# Designing a minibinder against the strand edge of a TIM barrel protein

A strand edge poses a chemical problem: its backbone groups need hydrogen-bond partners in exact register, while the surrounding side chains mix nonpolar and charged surface. A binder must suit both at once. Here a 68-residue minibinder meets such a site on a TIM barrel protein from Pseudarthrobacter psychrotolerans. All structures and binding effects described here are computed, not measured.

Target sequence: MFGYYSTPDICLDTGHLQIGGTDPLELVREFASRVGHAHLKDVNADLAGQVGRGECGFTDGVKAGMFVPLGQGDCRIAEIVAELQTVKYAGWYVMEQDTILSAEPEGEGPAGDVRASADFLLGL

Starting binder: QELERIREALRKAKSKEEKRKIIAEALKKLPFYGRSPGKRMSIKLGINKANNEYVLFMTEEEFEKAYQ

Predicted complex (target, then binder):
Amino acid sequence: MFGYYSTPDICLDTGHLQIGGTDPLELVREFASRVGHAHLKDVNADLAGQVGRGECGFTDGVKAGMFVPLGQGDCRIAEIVAELQTVKYAGWYVMEQDTILSAEPEGEGPAGDVRASADFLLGL
Amino acid sequence: QELERIREALRKAKSKEEKRKIIAEALKKLPFYGRSPGKRMSIKLGINKANNEYVLFMTEEEFEKAYQ
């Protein structure tokens, strides 16, 4: 089995779309039936906008908390998943939590954020 | 391998609560490669809701290998 990235279908990346200035929900509403792979990231829209406009670097955005658990940002992930379900999307939802640590985290650290995102997606 | 055992357990789980518990326990066991200060870390979970399949992985290579 080889890469879904080699098909003519769209690889939906909600976080990169938002950073690039594209509303991921509006794109899905138009092209849902062409989505072959969904890479779900949620972001703070203000920070994503700053990065997309070149006002700060991508790494600076990550350090500032641009990536957040699914459902806690501005990409409207629940609505995106609902649109894909409407067209009977049968592909993968791949969630990813990016972070930069300055020290060993107390408690769960990034694993807690991944668990929160998984709980959110499982609930949809 | 441990990831394959987790995947199989997730396929067999009948409820969202069971799946959530399996994922939570798996995340406690995963080494957090790239935990060096200043390094970016990524943790990934692939979910296919249509066929009730789950993959927990730490690198993009592991994901591609599972689903190429």
């Amino acid at each position: 089995m080889f890469g879904y990235y080699s098909t003519p279908d769209i690889c939906l990346d909600t976080g990169h779309l938002q950073i690039g200035g594209t509303d991921p929900l509006e794109l899905v509403r138009e092209f849902a039936s062409r989505v072959g792979h969904a890479h779900l990231k949620d972001v703070n829209a203000d920070l994503a906008g700053q990065v997309g406009r070149g006002e700060c670097g991508f790494t600076d955005g990550v350090k500032a908390g641009m990536f957040v658990p699914l459902g806690q940002g501005d990409c409207r992930i629940a609505e995106i998943v609902a649109e894909l379900q409407t067209v009977k999307y049968a592909g993968w939802y791949v969630m990813e939590q990016d972070t930069i640590l300055s020290a060993e985290p107390e408690g769960e650290g990034p694993a807690g954020d991944v668990r929160a995102s998984a709980d959110f997606l499982l609930g949809l | 391998q441990e990831l394959e055992r987790i995947r199989e357990a997730l396929r067999k789980a009948k409820s969202k609560e069971e799946k959530r518990k399996i994922i939570a326990e798996a995340l406690k066991k995963l080494p957090f490669y790239g935990r060096s200060p200043g390094k970016r870390m990524s943790i990934k979970l692939g979910i296919n809701k249509a066929n009730n399949e789950y993959v927990l992985f730490m690198t993009e290579e592991e994901f591609e290998k599972a689903y190429q």

In the starting model, the binder's first strand pairs with target Y93 through T99. Its second helix lies against target P110 through L122, the intervening loop meets target L101 through E104, and its second strand and third helix cover target W92. Each variant is built on, and compared with, the best design so far. Residues belong to the binder unless labelled as the target's.

## L to Y at position 27, Q to L at position 68

L27, in the second helix, packs against target A111, V114 and R115, while terminal Q68 has no stable partner. The pair is predicted to be neutral and is not kept. Y27 retains only target V114, and L68 reaches target H37, so losses and gains may cancel.

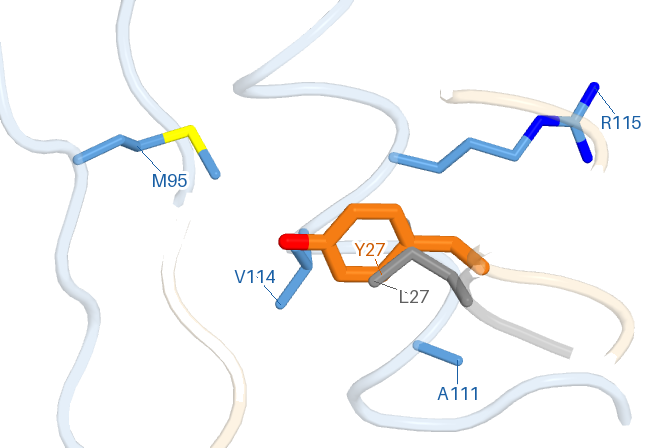
L to Y at position 27 near target A111, V114 and R115, with the old side chain gray, the new one orange and target residues blue. Throughout, dashed lines are the polar contacts of just the one model drawn; only those that persist from model to model count as bonds in the text.

## R to Y at position 35, P to D at position 37

In the loop before the first strand, R35 forms a salt bridge with target E104 and P37 rests on target S102. This variant ranks lower, and its placement on the target is too uncertain to assign contacts. Removing a positive charge and adding a negative one near target E104 is a plausible cause.

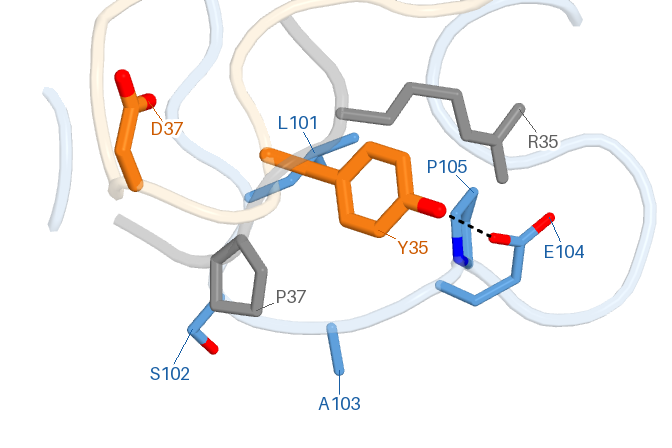
R to Y at position 35 and P to D at position 37, near target S102 and E104.

## M to E at position 41, K to F at position 49

M41 pairs with the backbone of target T99 and touches target L101. Just past the strand, K49 contacts target Y93 and hydrogen-bonds to the backbone of target L121 and L124. Together the mutations are predicted to be beneficial, and both are carried forward. E41 only grazes target D98, whereas F49 settles against target V81 and Y93. A ring plausibly suits that nonpolar patch, though its contribution is not isolated.

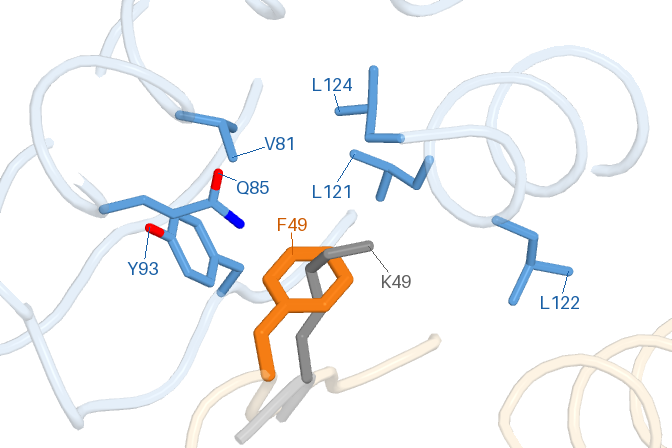
K to F at position 49, near target V81, Y93 and L121.

## R to G at position 35, F to N at position 49

R35 engages target E104 and the backbone of target G107, and F49 lies on target V81 and Y93. Replacing them is expected to hurt. Neither new residue holds a lasting contact, so lost polar bonds, lost nonpolar burial or both could be responsible.

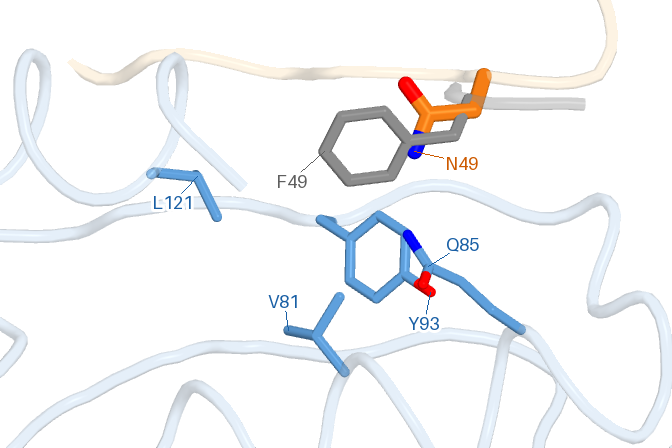
F to N at position 49, near target V81 and Y93.

## R to N at position 7, K to V at position 44

R7, in the first helix, has no regular target contact, and K44, in the first strand, just brushes target M95. The variant ranks higher and becomes the best design so far. N7 remains unengaged, V44 packs against target E96, and Y33 takes over from F32 at target A111, also reaching target P110 and V114. Valine's preference for strands may steady the pairing.

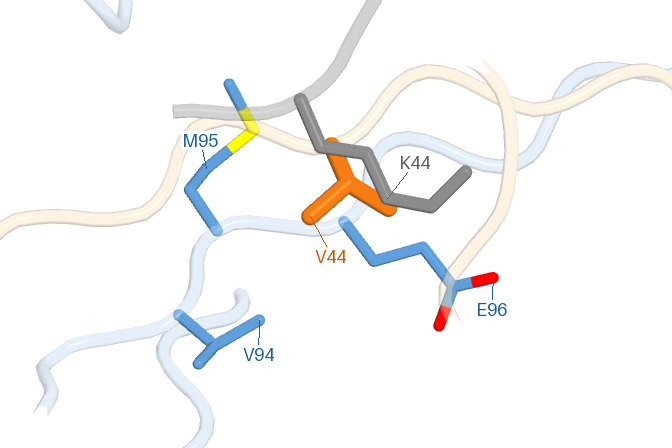
K to V at position 44, near target M95 and E96.

## K to Y at position 16, P to D at position 37

K16, in the second helix, skims target L122 and L124, while P37 sits against target A103 and E104. The combination is predicted to destabilize the complex greatly. Y16 gains packing and backbone hydrogen bonds around target L122, but D37 disengages and F32 displaces Y33. Aspartate may lack both the rigidity and the nonpolar surface this loop needs.

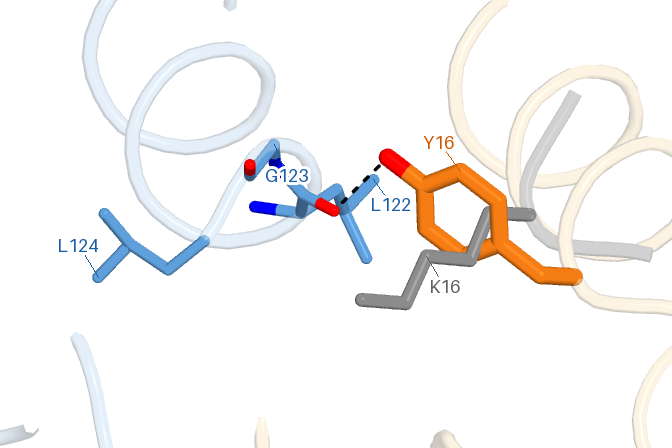
K to Y at position 16, near target L122, G123 and L124.

## E to D at position 41, Y to E at position 67

E41 makes a backbone hydrogen bond with target T99, and Y67, in the third helix, leans on target W92. These mutations are predicted to be deleterious. Both contacts persist, so the contacts alone do not explain the result. Aspartate's poor fit to strands, or a carboxylate replacing a ring beside tryptophan, may matter.

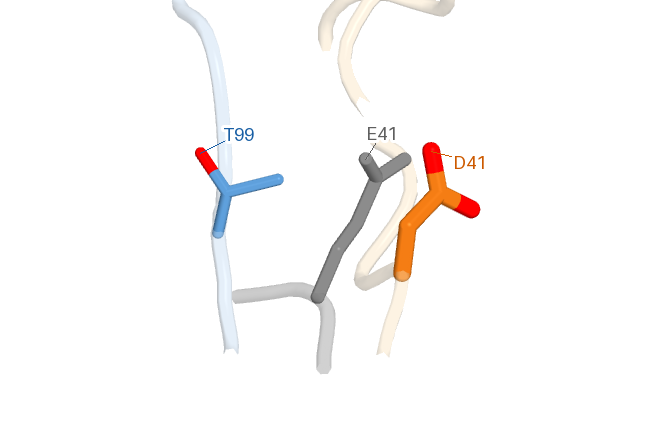
E to D at position 41, beside target T99.

## P to L at position 37, E to A at position 53, Y to E at position 67

P37 touches target A103 and E104, while E53, in the second strand, joins Y67 on target W92. The variant ranks far lower. A53 and E67 still meet target W92, and L37 contacts target L101 and A103, but R35 releases target P105 and G107. Losing proline may reshape the loop, and the smaller side chains may cover the tryptophan less well.

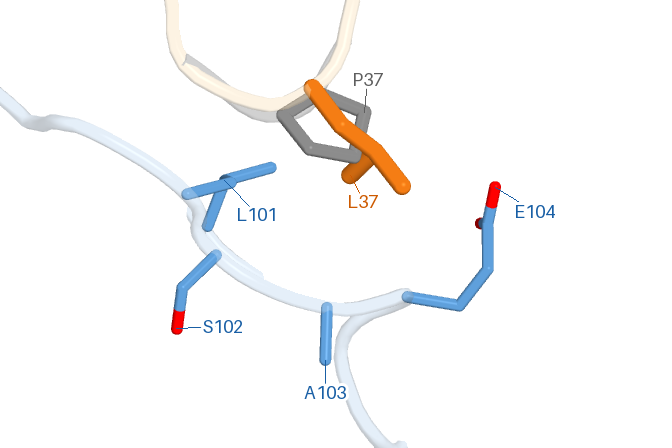
P to L at position 37, near target L101, A103 and E104.

## P to Y at position 37, F to P at position 49

P37 contacts target A103 and E104, and F49 rests against target Y93. A large destabilization of the complex is predicted. Y37 adds target L101 and a hydrogen bond to the backbone of target E104, yet R35 again loses its hold. P49 still touches target Y93, but offers less surface and restricts the backbone. Extra contacts at one position need not improve the whole.

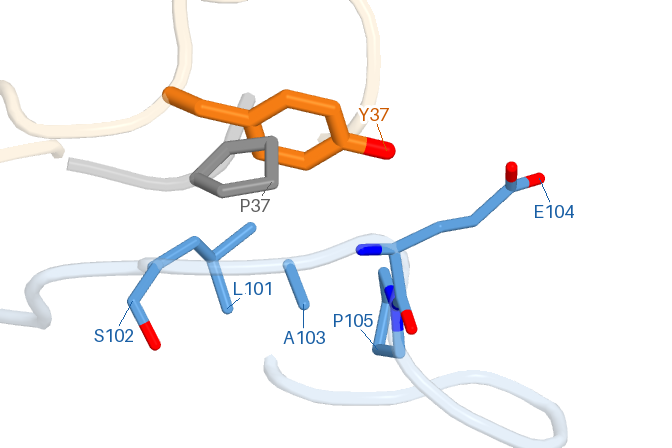
P to Y at position 37, near target L101, A103 and E104.

## P to K at position 31, Y to A at position 54, M to L at position 58

Loop residues P31 and M58 lack persistent target contacts, while Y54, in the second strand, packs against target L122. The trio is expected to help, and all three are kept. None of the new side chains engages the target, but I47 reaches target L122, F49 target L121 and I23 target A118. Removing the bulky tyrosine may let these neighbours settle closer.

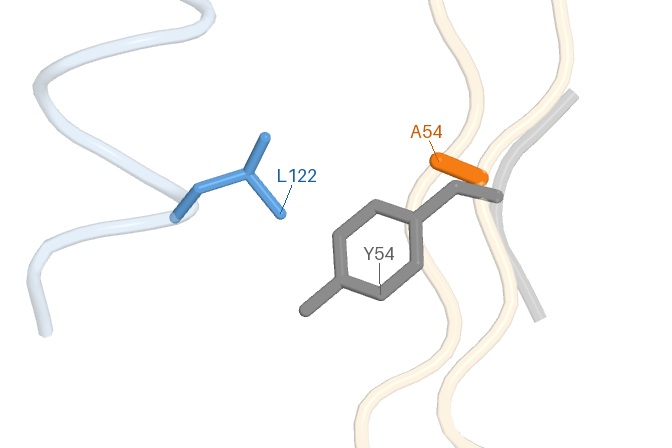
Y to A at position 54, near target L122.

## L to E at position 27, E to K at position 60

L27 lies against target V114 and R115. E60, in the third helix, hydrogen-bonds to target H39 and sits near the like charge of target E96. The swaps are predicted to be strongly deleterious, even though E27 forms a salt bridge with target R115 and K60 with target E96. E27 loses target V114 and approaches acidic target E108, while K60 loses the hydrogen bond. The salt bridges probably cannot repay these costs.

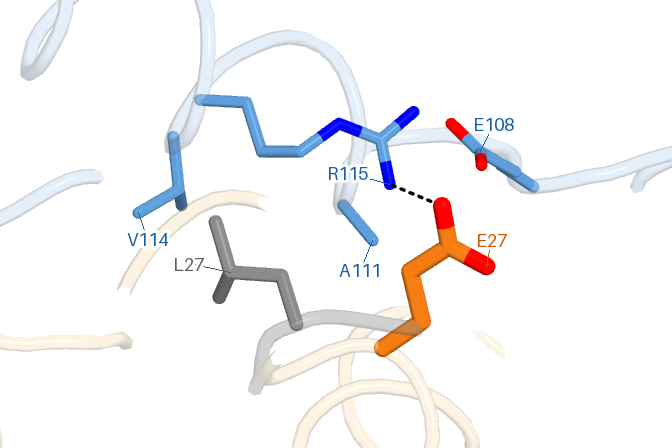
L to E at position 27, near target E108, V114 and R115.

## A to K at position 50, E to D at position 62

A50, in the loop between the strands, touches target A90, and E62, in the third helix, has no steady partner. This variant ranks higher, making it the best design so far. K50 keeps the same contact and D62 makes none, so the interface offers no clear explanation.

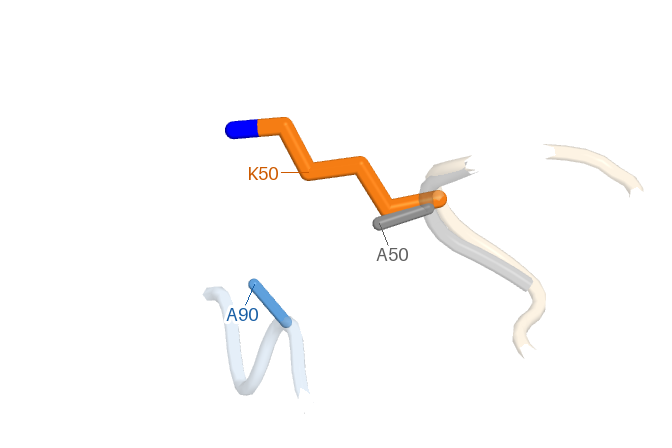
A to K at position 50, beside target A90.

## E to A at position 41, N to I at position 48

At opposite ends of the first strand, E41 pairs with target T99, while N48 hydrogen-bonds to the backbone of target A90 and packs against target W92. The mutations are expected to hurt badly, and no reliable binding arrangement emerges. Isoleucine cannot make side-chain hydrogen bonds and alanine favors helices, so either end might loosen.

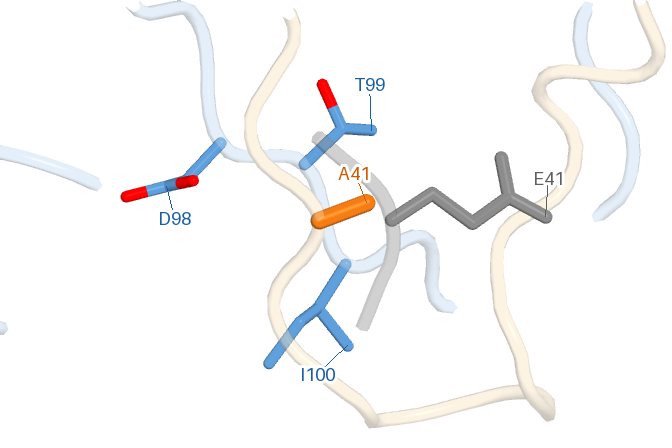
E to A at position 41 near target D98, T99 and I100, with the variant superimposed on the earlier design's pose.

## I to L at position 43, L to I at position 45

These strand residues pair with the backbone of target Q97 and M95, and pack against target V114 and A118, respectively. Exchanging the isomers is predicted to destabilize the complex. The pairing survives and I45 adds contacts with target M95 and V114, but F49 loses target L121. Branching presumably matters in this closely packed layer.

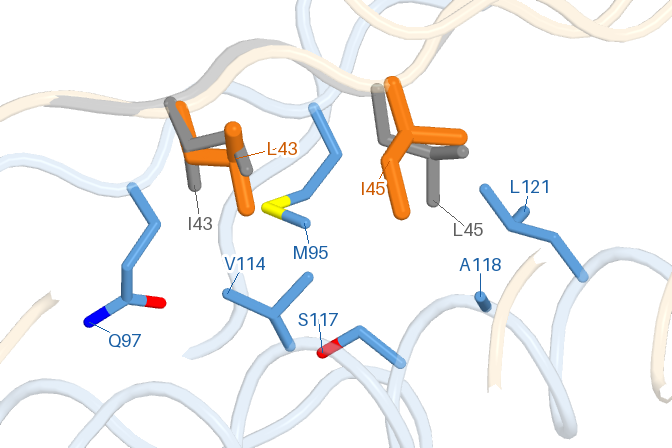
I to L at position 43 and L to I at position 45, near target M95, V114 and A118.

## F to I at position 32, D to E at position 62

Neither loop residue F32 nor helical D62 consistently touches the target. The predicted effect is neutral, and the mutations are set aside. Their replacements are equally unengaged, which may explain the tolerance.

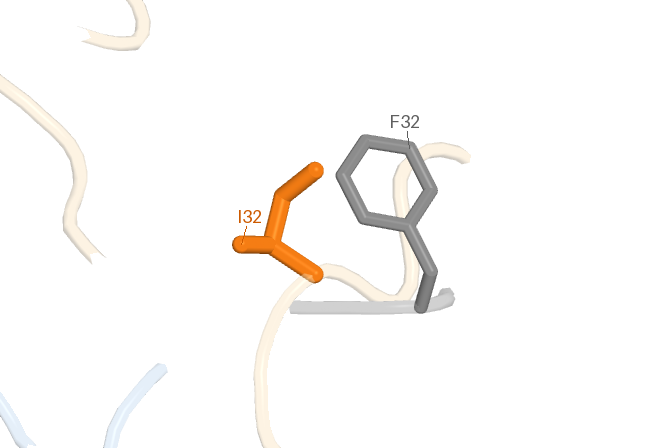
F to I at position 32, with no target residue near enough to draw.

## R to H at position 35, E to Y at position 41, G to F at position 46

R35 hydrogen-bonds to the backbone of target P105 and G107, E41 pairs with target T99, and strand residue G46 grazes target W92 and Y93. The variant ranks much lower. H35 shifts to target L101, A103 and E104, Y41 adds target L101, and F46 packs against target W92 and V94. Meanwhile I23 and Y33 lose contacts with the target helix, suggesting that the new rings disturb the overall fit.

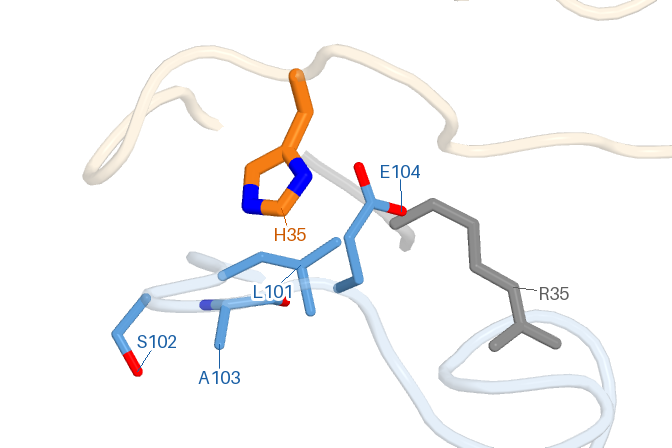
R to H at position 35 near target L101, A103 and E104, with the old binder superimposed on the new pose.

## R to Y at position 20, Y to T at position 33

R20, in the second helix, forms a salt bridge with target D119 and touches target L122. Y33 hydrogen-bonds to target Q97 and T99 and covers target P110, A111 and V114. The pair is predicted to be neutral and is not adopted. Y20 lies against target R115 and D119, while T33 scarcely reaches target A111. F32 moves onto target Q97 and A111, perhaps standing in for the lost ring.

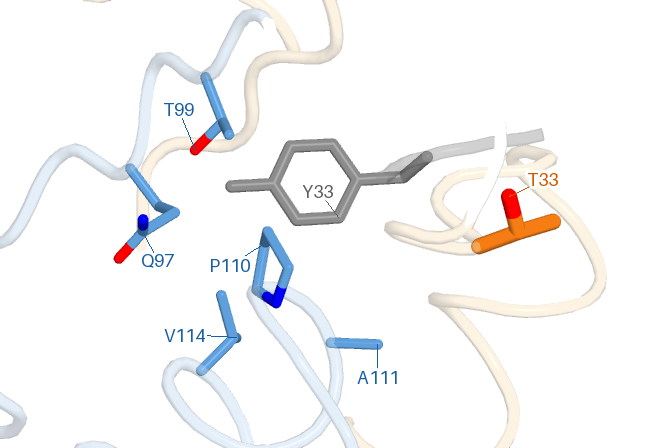
Y to T at position 33, near target Q97, T99 and A111.

## A to D at position 24, P to S at position 37

A24, in the second helix, meets target R115, and P37 rests on target S102 and A103. These mutations are expected to hurt. D24 gains a salt bridge with target R115, but S37 loses its contacts and R20 leaves target L122. As with the earlier replacements of P37, a less constrained loop is a possible cause.

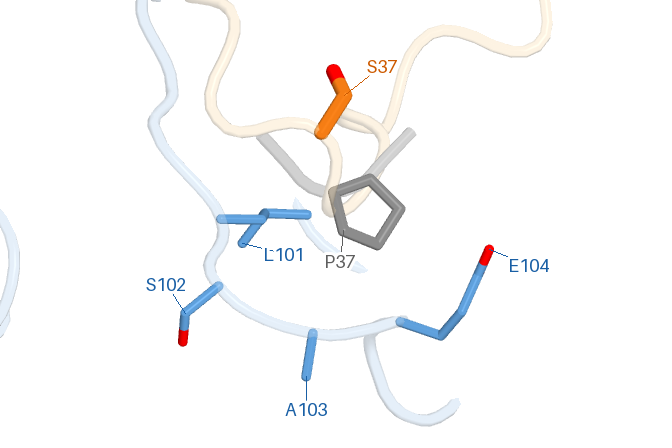
P to S at position 37, near target S102 and A103.

## I to Y at position 47, F to M at position 63

I47 pairs with the backbone of target Y93 and packs against target L121 and L122. F63, in the third helix, covers target W92 and V94. The variant ranks lower. Both new residues keep those partners, although K50 loses target A90. The contacts explain little, but tyrosine may crowd the leucines, or methionine may cover tryptophan less well than a ring.

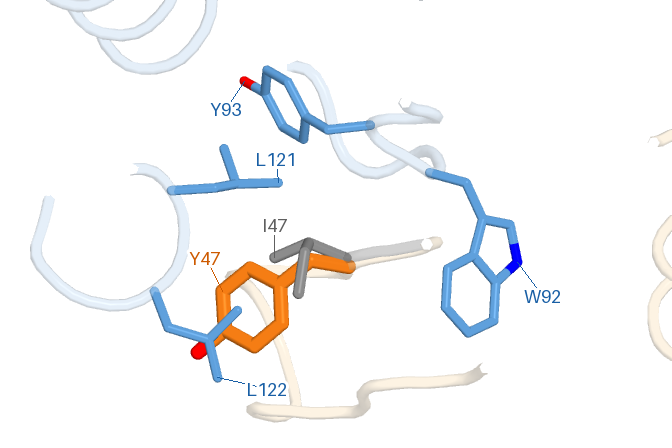
I to Y at position 47, near target Y93, L121 and L122.

## What the predictions favor at this site

The best design overall carries N7, K31, E41, V44, F49, K50, A54, L58 and D62. It ranks far higher than the start, with a confidently predicted interface.

Final binder: QELERINEALRKAKSKEEKRKIIAEALKKLKFYGRSPGKRESIVLGINFKNNEAVLFLTEEDFEKAYQ

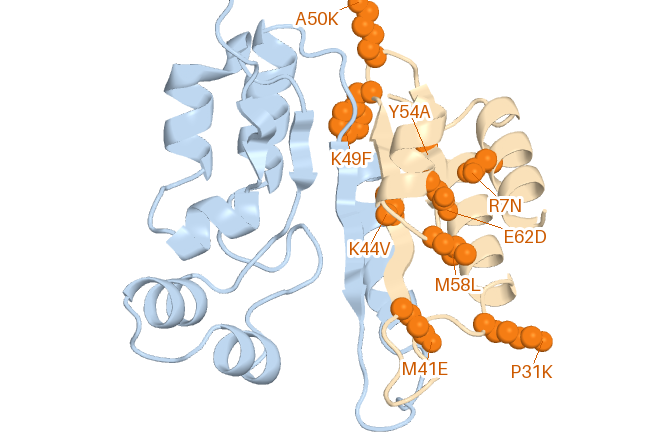
The whole final complex, with the target pale blue, the binder pale orange and side chains that differ from the start as orange spheres.

The predictions favor a strand whose positions 41, 43, 45 and 47 pair with target T99, Q97, M95 and Y93, with glutamate at 41, valine at 44 and a hydrogen-bonding asparagine at 48. Aliphatic I43, L45 and I47, joined by I23 and L27, fit against the target helix, and a small residue at 54 may leave them room. Aromatic side chains are favored at 49, against target V81, Y93 and L121, and at 63 and 67, over target W92. In the loop, the models prefer arginine at 35, proline at 37 and a ring at 32 or 33.

The same predictions argue against replacing P37, adding acids at 24 or 27 to reach target R115, and enlarging or reshaping the strand's packed side chains. Because every variant combines mutations, these preferences for individual positions remain inferences.